Engineer: The target is a helix-turn-helix protein from Chitinophaga: MSNYMEELYIFAFNVTAAQNARGFSEMDLAAIMGVEVSYLNKILNARRQPGFRMIHRIAEALDMPAGELLSTIPPPEELQKFKESLIELHRKNLERKKQQAASKPRNSKTTRKNSTAAK

The starting antibody Fv is: VH: QVQLQQSGAEVMKPGASVKISCKGTGYTSINMYIEWVKQRPGHGLERIGEIYPVIGKTNYNEKFRGKATFTADKSSKTAYMQLSSLTSEDSAVYYCARSSIYYPYQRYWGQGTSVTVSS VL: DVLMTQTPLSLPVSLGDQASISCRSSQSINPSLGYNTLEWYLQKPGQSPKLLIYKFSNRASGVPDRFSGSGSGTDFTLKISRVEAEDLGVYYCFQRRGMINTFGGGTKLEIK

Predicted starting complex, target first:
């Protein structure tokens, strides 16, 4: 059984660690990569799985091998804290969207679908 | 074969400013940073700070904040350090180095630029 | 800021002796993150520093196996098993903890 979520958390942790070691904000890294900061943010929060091309662009922007980002095993306590912080962030985002949906007035012209972000 | 060529020796008067260049050749990667290091005669190596040329981000050792200013020209692969309000304590050899956090063996040093401040 | 204390300041040796140089950091350097590093450099007169050891214990390309780096946490050591004439000069440790990068004060390896 594939455990791709664990690998995704490891990748996000390793990219975040490498970014911080260089003193880059997410905005700095996104600028170097030539991508939207919101797109990079989703990858670093483990909300979006990066494709091979994106993994390569991240590694190039950080001046390191992509293999290091994929395979370096973080200290277990730090990885667990990181995972917990991302899970909590996702929970807060879902709660905020739920509050936004509850406060919007009904409008027969809106084609807005009620959407809940996937976990 | 990566090479960093620094500008020549400078003899300066107190109170003046000097600008040292560091030109890189033999590489195509734009995702690196240039460190600047000071060495006074009879003293050890002292980090001044760094610049990431792609985005112009700079980080200074607090001791050198206001003394040193980093700039870079991406198209010519040249980094610059300006030293202002020169005093005799600024008399030193100044090195640039191309640095990588994950590939320390890829750190390439310039040959050094001697700055002498005399009245 | 991280302070790097290097001892001794001067280390007189005879050729063929074993030499040991100590570097202590004021804060722990965690090797498990991949972006923290402890390096050793040799600088000969009139030359740029030359990398000997990176990531705590790895020898740089072309560095003889008589050089070894060791240590963890706050205490690090460079050992030279048999000093040769080409080994003379000033040795520096260098630590990187993210954006906090610091050289040690240097150790001059010189003939007795």

Analyst: Every structure and outcome here comes from a model's prediction, not from an experiment.

Engineer: With each chain numbered sequentially, what does K to Y at position 57 of VH do?

Analyst: VH K57, in CDR-H2, forms a salt bridge with target D28. The replacement is predicted to diminish binding sharply, and the variant cannot be placed reliably on the target. Losing the charge pair is a plausible cause. Lysine stays.

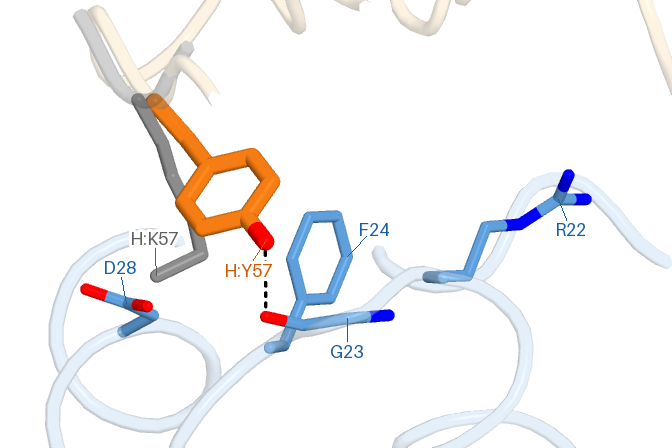
VH K to Y at position 57, with the old side chain gray, the new one orange, and target R22, G23, F24 and D28 blue. Each close-up shows one of several predicted models, with close polar atoms joined by dashes; the text counts only contacts that most of the models share.

Engineer: What about I to W at position 101 of VH?

Analyst: This CDR-H3 isoleucine rests against target A21 and R22. Tryptophan is predicted to boost binding greatly and enters the parent sequence. It touches the same residues, while VH Y102 gains a hydrogen bond to target E68. The broad ring may fill the space better and settle the loop.

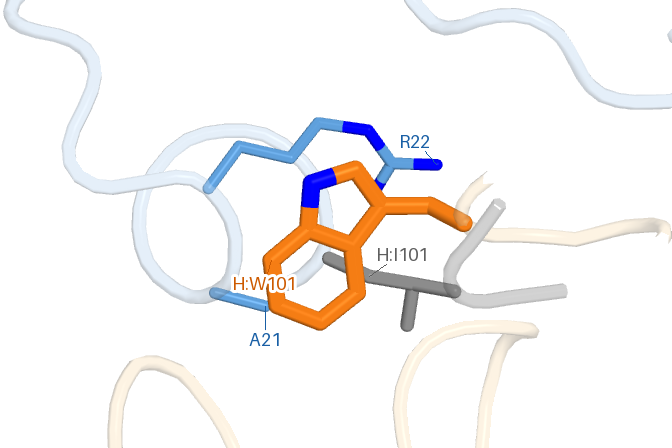
VH I to W at position 101, beside target A21 and R22.

Engineer: And S to Y at position 32 of VL?

Analyst: The serine, in CDR-L1, has no stable contact with the target. A boost in binding is predicted, so tyrosine is kept. It reaches target F13, A17, T72, P74 and P75 and hydrogen-bonds to N14. Covering this largely nonpolar patch probably outweighs the packing lost between VH W101 and target A21, and between VL Y35 and target A17.

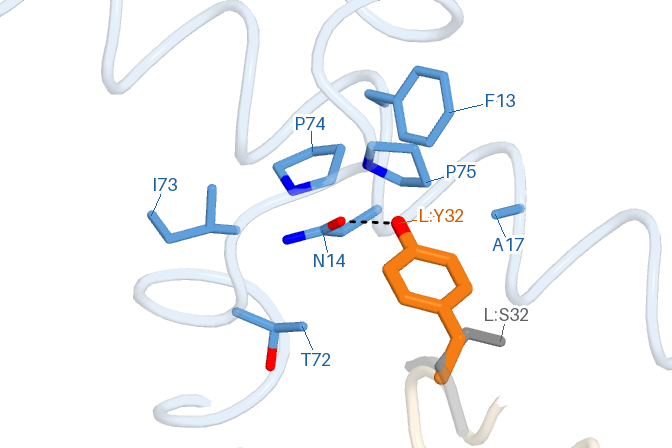
VL S to Y at position 32, among target F13, N14, A17, T72, P74 and P75.

Engineer: Suppose M to Y at position 32 of VH comes with M to V at position 99 of VL.

Analyst: VH M32, in CDR-H1, has no lasting target contact. VL M99, in CDR-L3, touches target R22 and G23 and shares a backbone hydrogen bond with A21. The pair is predicted to boost binding, and both carry forward. Valine loses only G23, and the tyrosine stays unengaged. VH V54 and W101 regain target I32 and A21, respectively, perhaps reflecting better seating, but neither replacement can be credited alone.

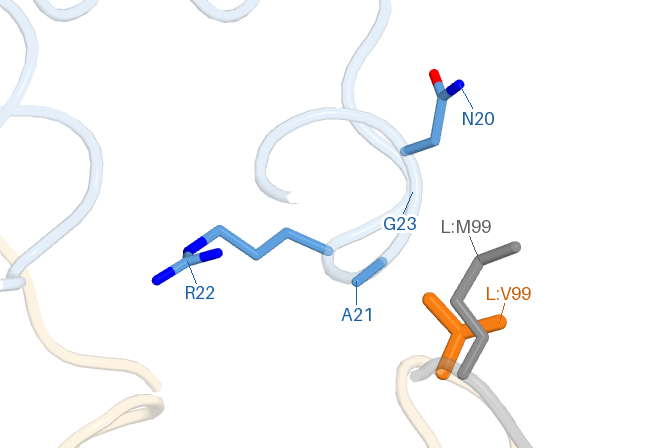
VL M to V at position 99, near target A21, R22 and G23.

Engineer: How does Y to H at position 52 of VH fare with P to S at position 31 and Y to F at position 35 of VL?

Analyst: VH Y52, in CDR-H2, lies against target R22 and F24. In CDR-L1, Y35 touches target A21 and P31 has no consistent partner. This variant is predicted to diminish binding and is dropped. Histidine trades target R22 for I32, and VH N59 loses its hydrogen bond to the R22 backbone. Contacts at the VL positions are unchanged, which points tentatively to histidine.

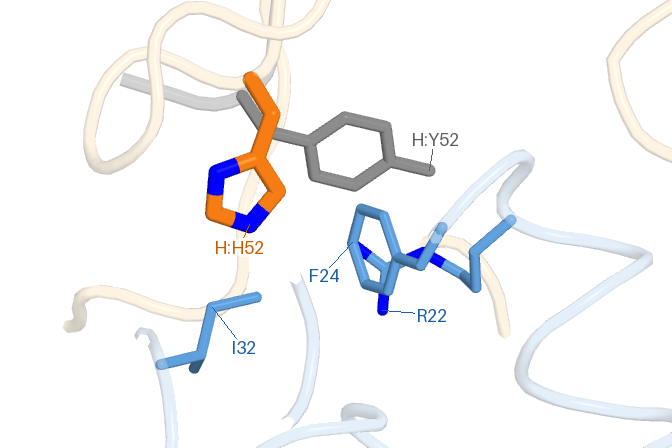
VH Y to H at position 52, with target R22, F24 and I32.

Engineer: What happens with S to D at position 100 of VH?

Analyst: This CDR-H3 serine hydrogen-bonds to target D63. Aspartate is predicted to diminish binding severely, so serine remains. The new side chain only grazes D63, probably because the negative charges repel. Several CDR-H2 contacts vanish and VL Y35 finds new partners, suggesting that the antibody shifts.

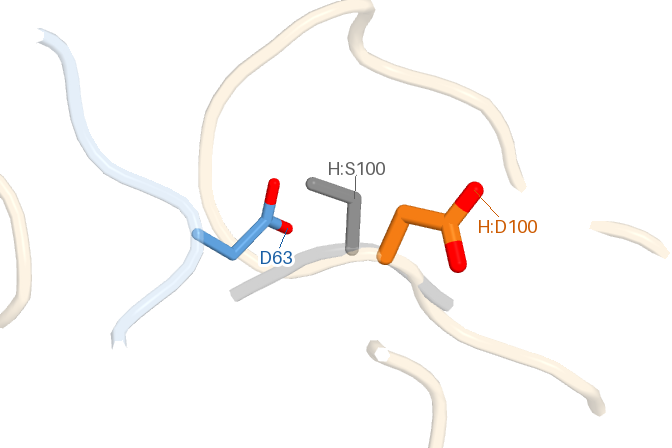
VH S to D at position 100, with target D63.

Engineer: And Y to L at position 35 of VL?

Analyst: The tyrosine touches target A21. Predicted binding is essentially unchanged, and the parent sequence stands. Leucine meets target A17 and A18 as well as A21, so touching more residues need not help.

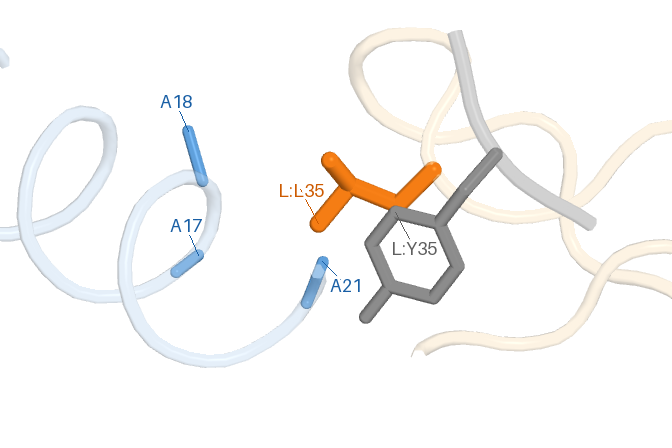
VL Y to L at position 35, beside target A17, A18 and A21.

Engineer: What if that same replacement accompanies Y to F at position 33 of VH?

Analyst: VH Y33, in CDR-H1, has no persistent target contact, and VL Y35 again starts on target A21. Binding is predicted to stay about level, so neither is adopted. Leucine meets the same alanines and phenylalanine remains unengaged, suggesting that the VH Y33 hydroxyl matters little here.

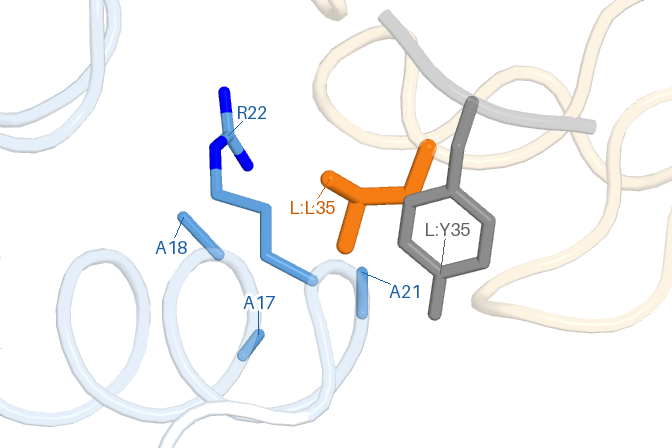
VL Y to L at position 35, with target A17, A18, A21 and R22.

Engineer: Within VL, how about L to I at position 33, Y to N at position 35 and G to S at position 98?

Analyst: L33, in CDR-L1, contacts target N14, M64, E68 and T72. VL Y35 rests on target A21, which G98 of CDR-L3 only brushes. Together the replacements are predicted to boost binding, and all join the parent sequence. Isoleucine adds target L69, asparagine keeps A21, and serine packs against A21 and hydrogen-bonds to its backbone. VL V99 loses its hold on target A21 and R22. Better nonpolar fit and the serine's bond could both contribute.

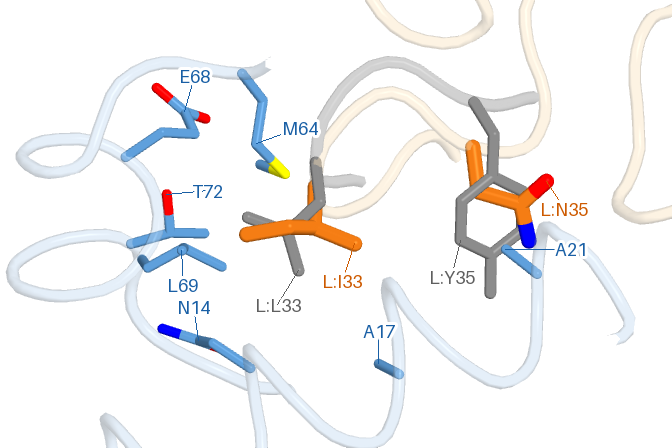
VL L to I at position 33 and Y to N at position 35, with target N14, A21, M64, E68, L69 and T72.

Engineer: What comes of I to M at position 55 with N to D at position 59, both in VH?

Analyst: In CDR-H2, I55 lies against target D28 and I32, and N59 hydrogen-bonds to the target R22 backbone. Binding is predicted to diminish greatly, and both are discarded. Methionine keeps the same partners, but aspartate disengages. It cannot donate a hydrogen bond as asparagine does, which may explain the loss, although methionine could share the blame.

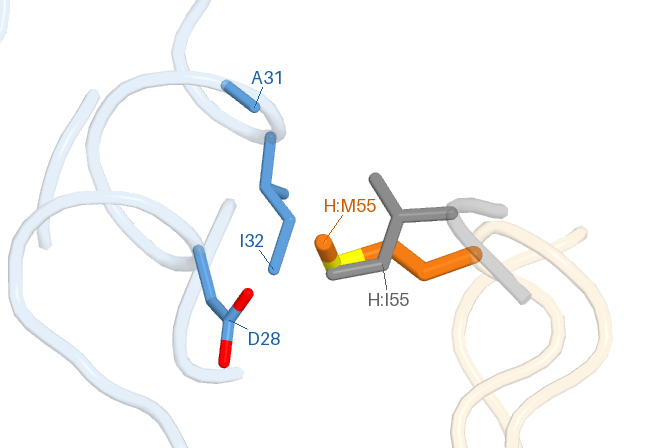
VH I to M at position 55, near target D28, A31 and I32.

Engineer: Consider S to R at position 100 of VH, with I to V at position 33 and S to D at position 98 of VL.

Analyst: VH S100 hydrogen-bonds to target D63, and VL S98 to the target A21 backbone. VL I33 touches target N14, M64, E68, L69 and T72. The prediction is for little change in binding, so the parent sequence holds. Arginine forms a salt bridge with D63, while valine gives up M64 and L69 and aspartate loses the backbone bond. A gain may be cancelling losses.

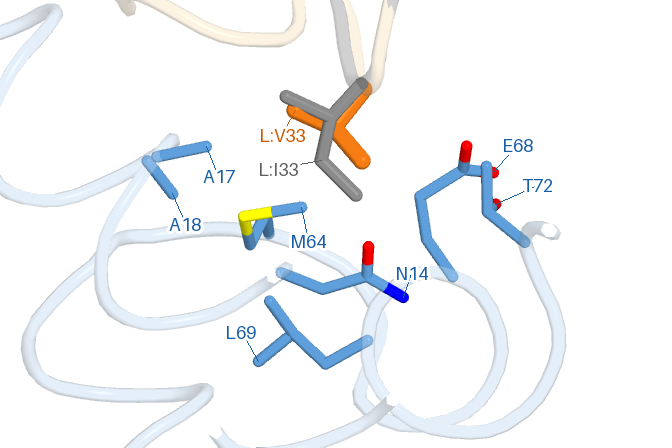
VL I to V at position 33, among target N14, M64, E68, L69 and T72.

Engineer: What does W to I at position 101 of VH do now?

Analyst: The tryptophan covers target A21 and R22 and by now also hydrogen-bonds to the A21 backbone. Reverting is predicted to diminish binding steeply, so tryptophan stays. Isoleucine keeps only R22, and CDR-H2 contacts rearrange. Both the ring's size and its NH donor probably matter.

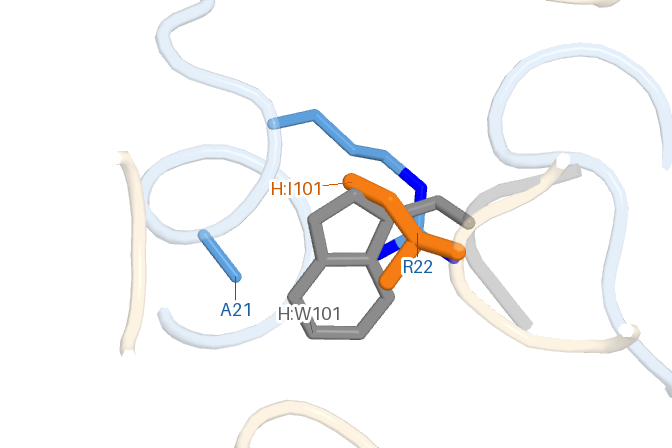
VH W to I at position 101, beside target A21 and R22.

Engineer: And Y to H at position 52 of VH with S to G at position 98 of VL?

Analyst: The tyrosine sits against target R22 and F24, and the serine bonds to the target A21 backbone. This pairing is predicted to diminish binding strongly and is set aside. Histidine retains only F24, glycine scarcely reaches A21, and VH N59 again loses its hydrogen bond. Each replacement may loosen the grip on this stretch.

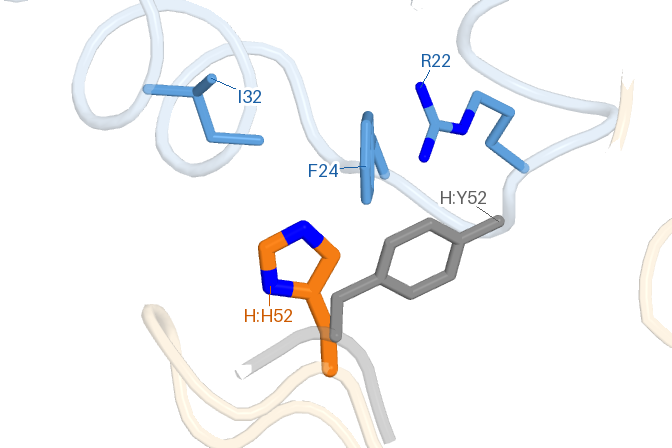
VH Y to H at position 52, near target R22, F24 and I32.

Engineer: In VH, what about Y to L at position 52, I to V at position 55 and Y to F at position 103?

Analyst: Y52 contacts target R22 and F24, I55 meets target D28 and I32, and Y103, in CDR-H3, lies on target M64 and P65. Predicted binding is greatly diminished, so none is kept. Leucine loses R22, valine loses D28, and phenylalanine keeps its partners. The VH N59 hydrogen bond also goes. The smaller CDR-H2 side chains seem the likelier cause, though neither is isolated.

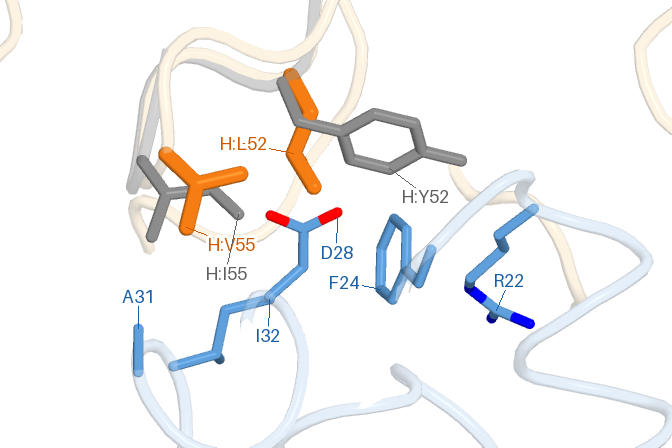
VH I to V at position 55 and Y to L at position 52, with target R22, F24, D28 and I32.

Engineer: How about I to R at position 55 and W to D at position 101 of VH?

Analyst: The isoleucine touches target D28 and I32, while the tryptophan holds target A21 and R22. These replacements are predicted to diminish binding heavily and are not retained. No reliable arrangement emerges, so contacts cannot explain the result. Losing tryptophan is a reasonable suspect given the earlier reversion, but arginine's share is unknown.

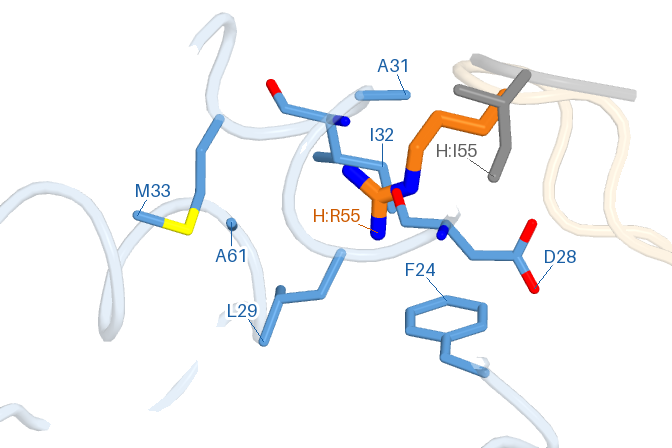
VH I to R at position 55, superimposed on the parent's pose, with target F24, D28, A31 and I32.

Engineer: Which design comes out best overall?

Analyst: The variant that introduces VL I33, N35 and S98, on top of VH Y32 and W101 and VL Y32 and V99. Together these are predicted to boost binding greatly over the start, with a confidently modelled interface. Its sequence is: VH: QVQLQQSGAEVMKPGASVKISCKGTGYTSINYYIEWVKQRPGHGLERIGEIYPVIGKTNYNEKFRGKATFTADKSSKTAYMQLSSLTSEDSAVYYCARSSWYYPYQRYWGQGTSVTVSS VL: DVLMTQTPLSLPVSLGDQASISCRSSQSINPYIGNNTLEWYLQKPGQSPKLLIYKFSNRASGVPDRFSGSGSGTDFTLKISRVEAEDLGVYYCFQRRSVINTFGGGTKLEIK

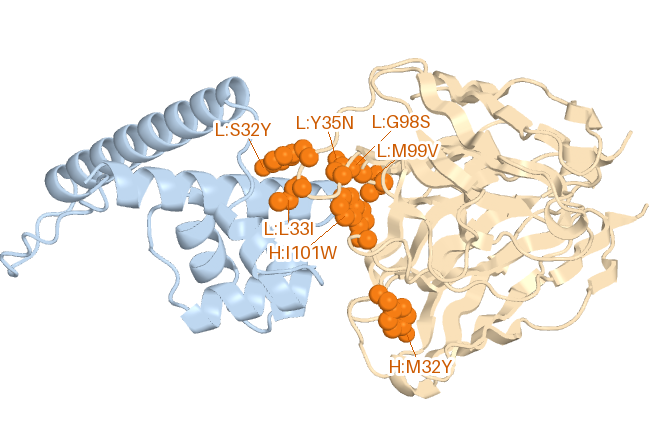
The final complex, with the target pale blue, the binder pale orange and side chains that differ from the start as orange spheres.

Engineer: So what does this target want from a binder?

Analyst: Most clearly, the predictions favor two aromatics: tryptophan at VH 101 against target A21 and R22, and tyrosine at VL 32 on the patch around target F13, P74 and P75. They also favor lysine at VH 57 opposite target D28, and a hydrogen-bond donor such as serine at VH 100 opposite target D63.

With less certainty, because the replacements come in groups, they favor tyrosine at VH 52 over target R22 and F24, and isoleucine at VH 55 and VL 33 for nonpolar packing. The same caution applies to VH N59 and VL S98, neutral polar side chains that hold the target backbone at R22 and A21. VL 35 appears tolerant.

The predictions argue against shrinking VH 52 or 101, giving up the lysine at VH 57, or putting aspartate where it faces another acid or replaces a hydrogen-bond donor.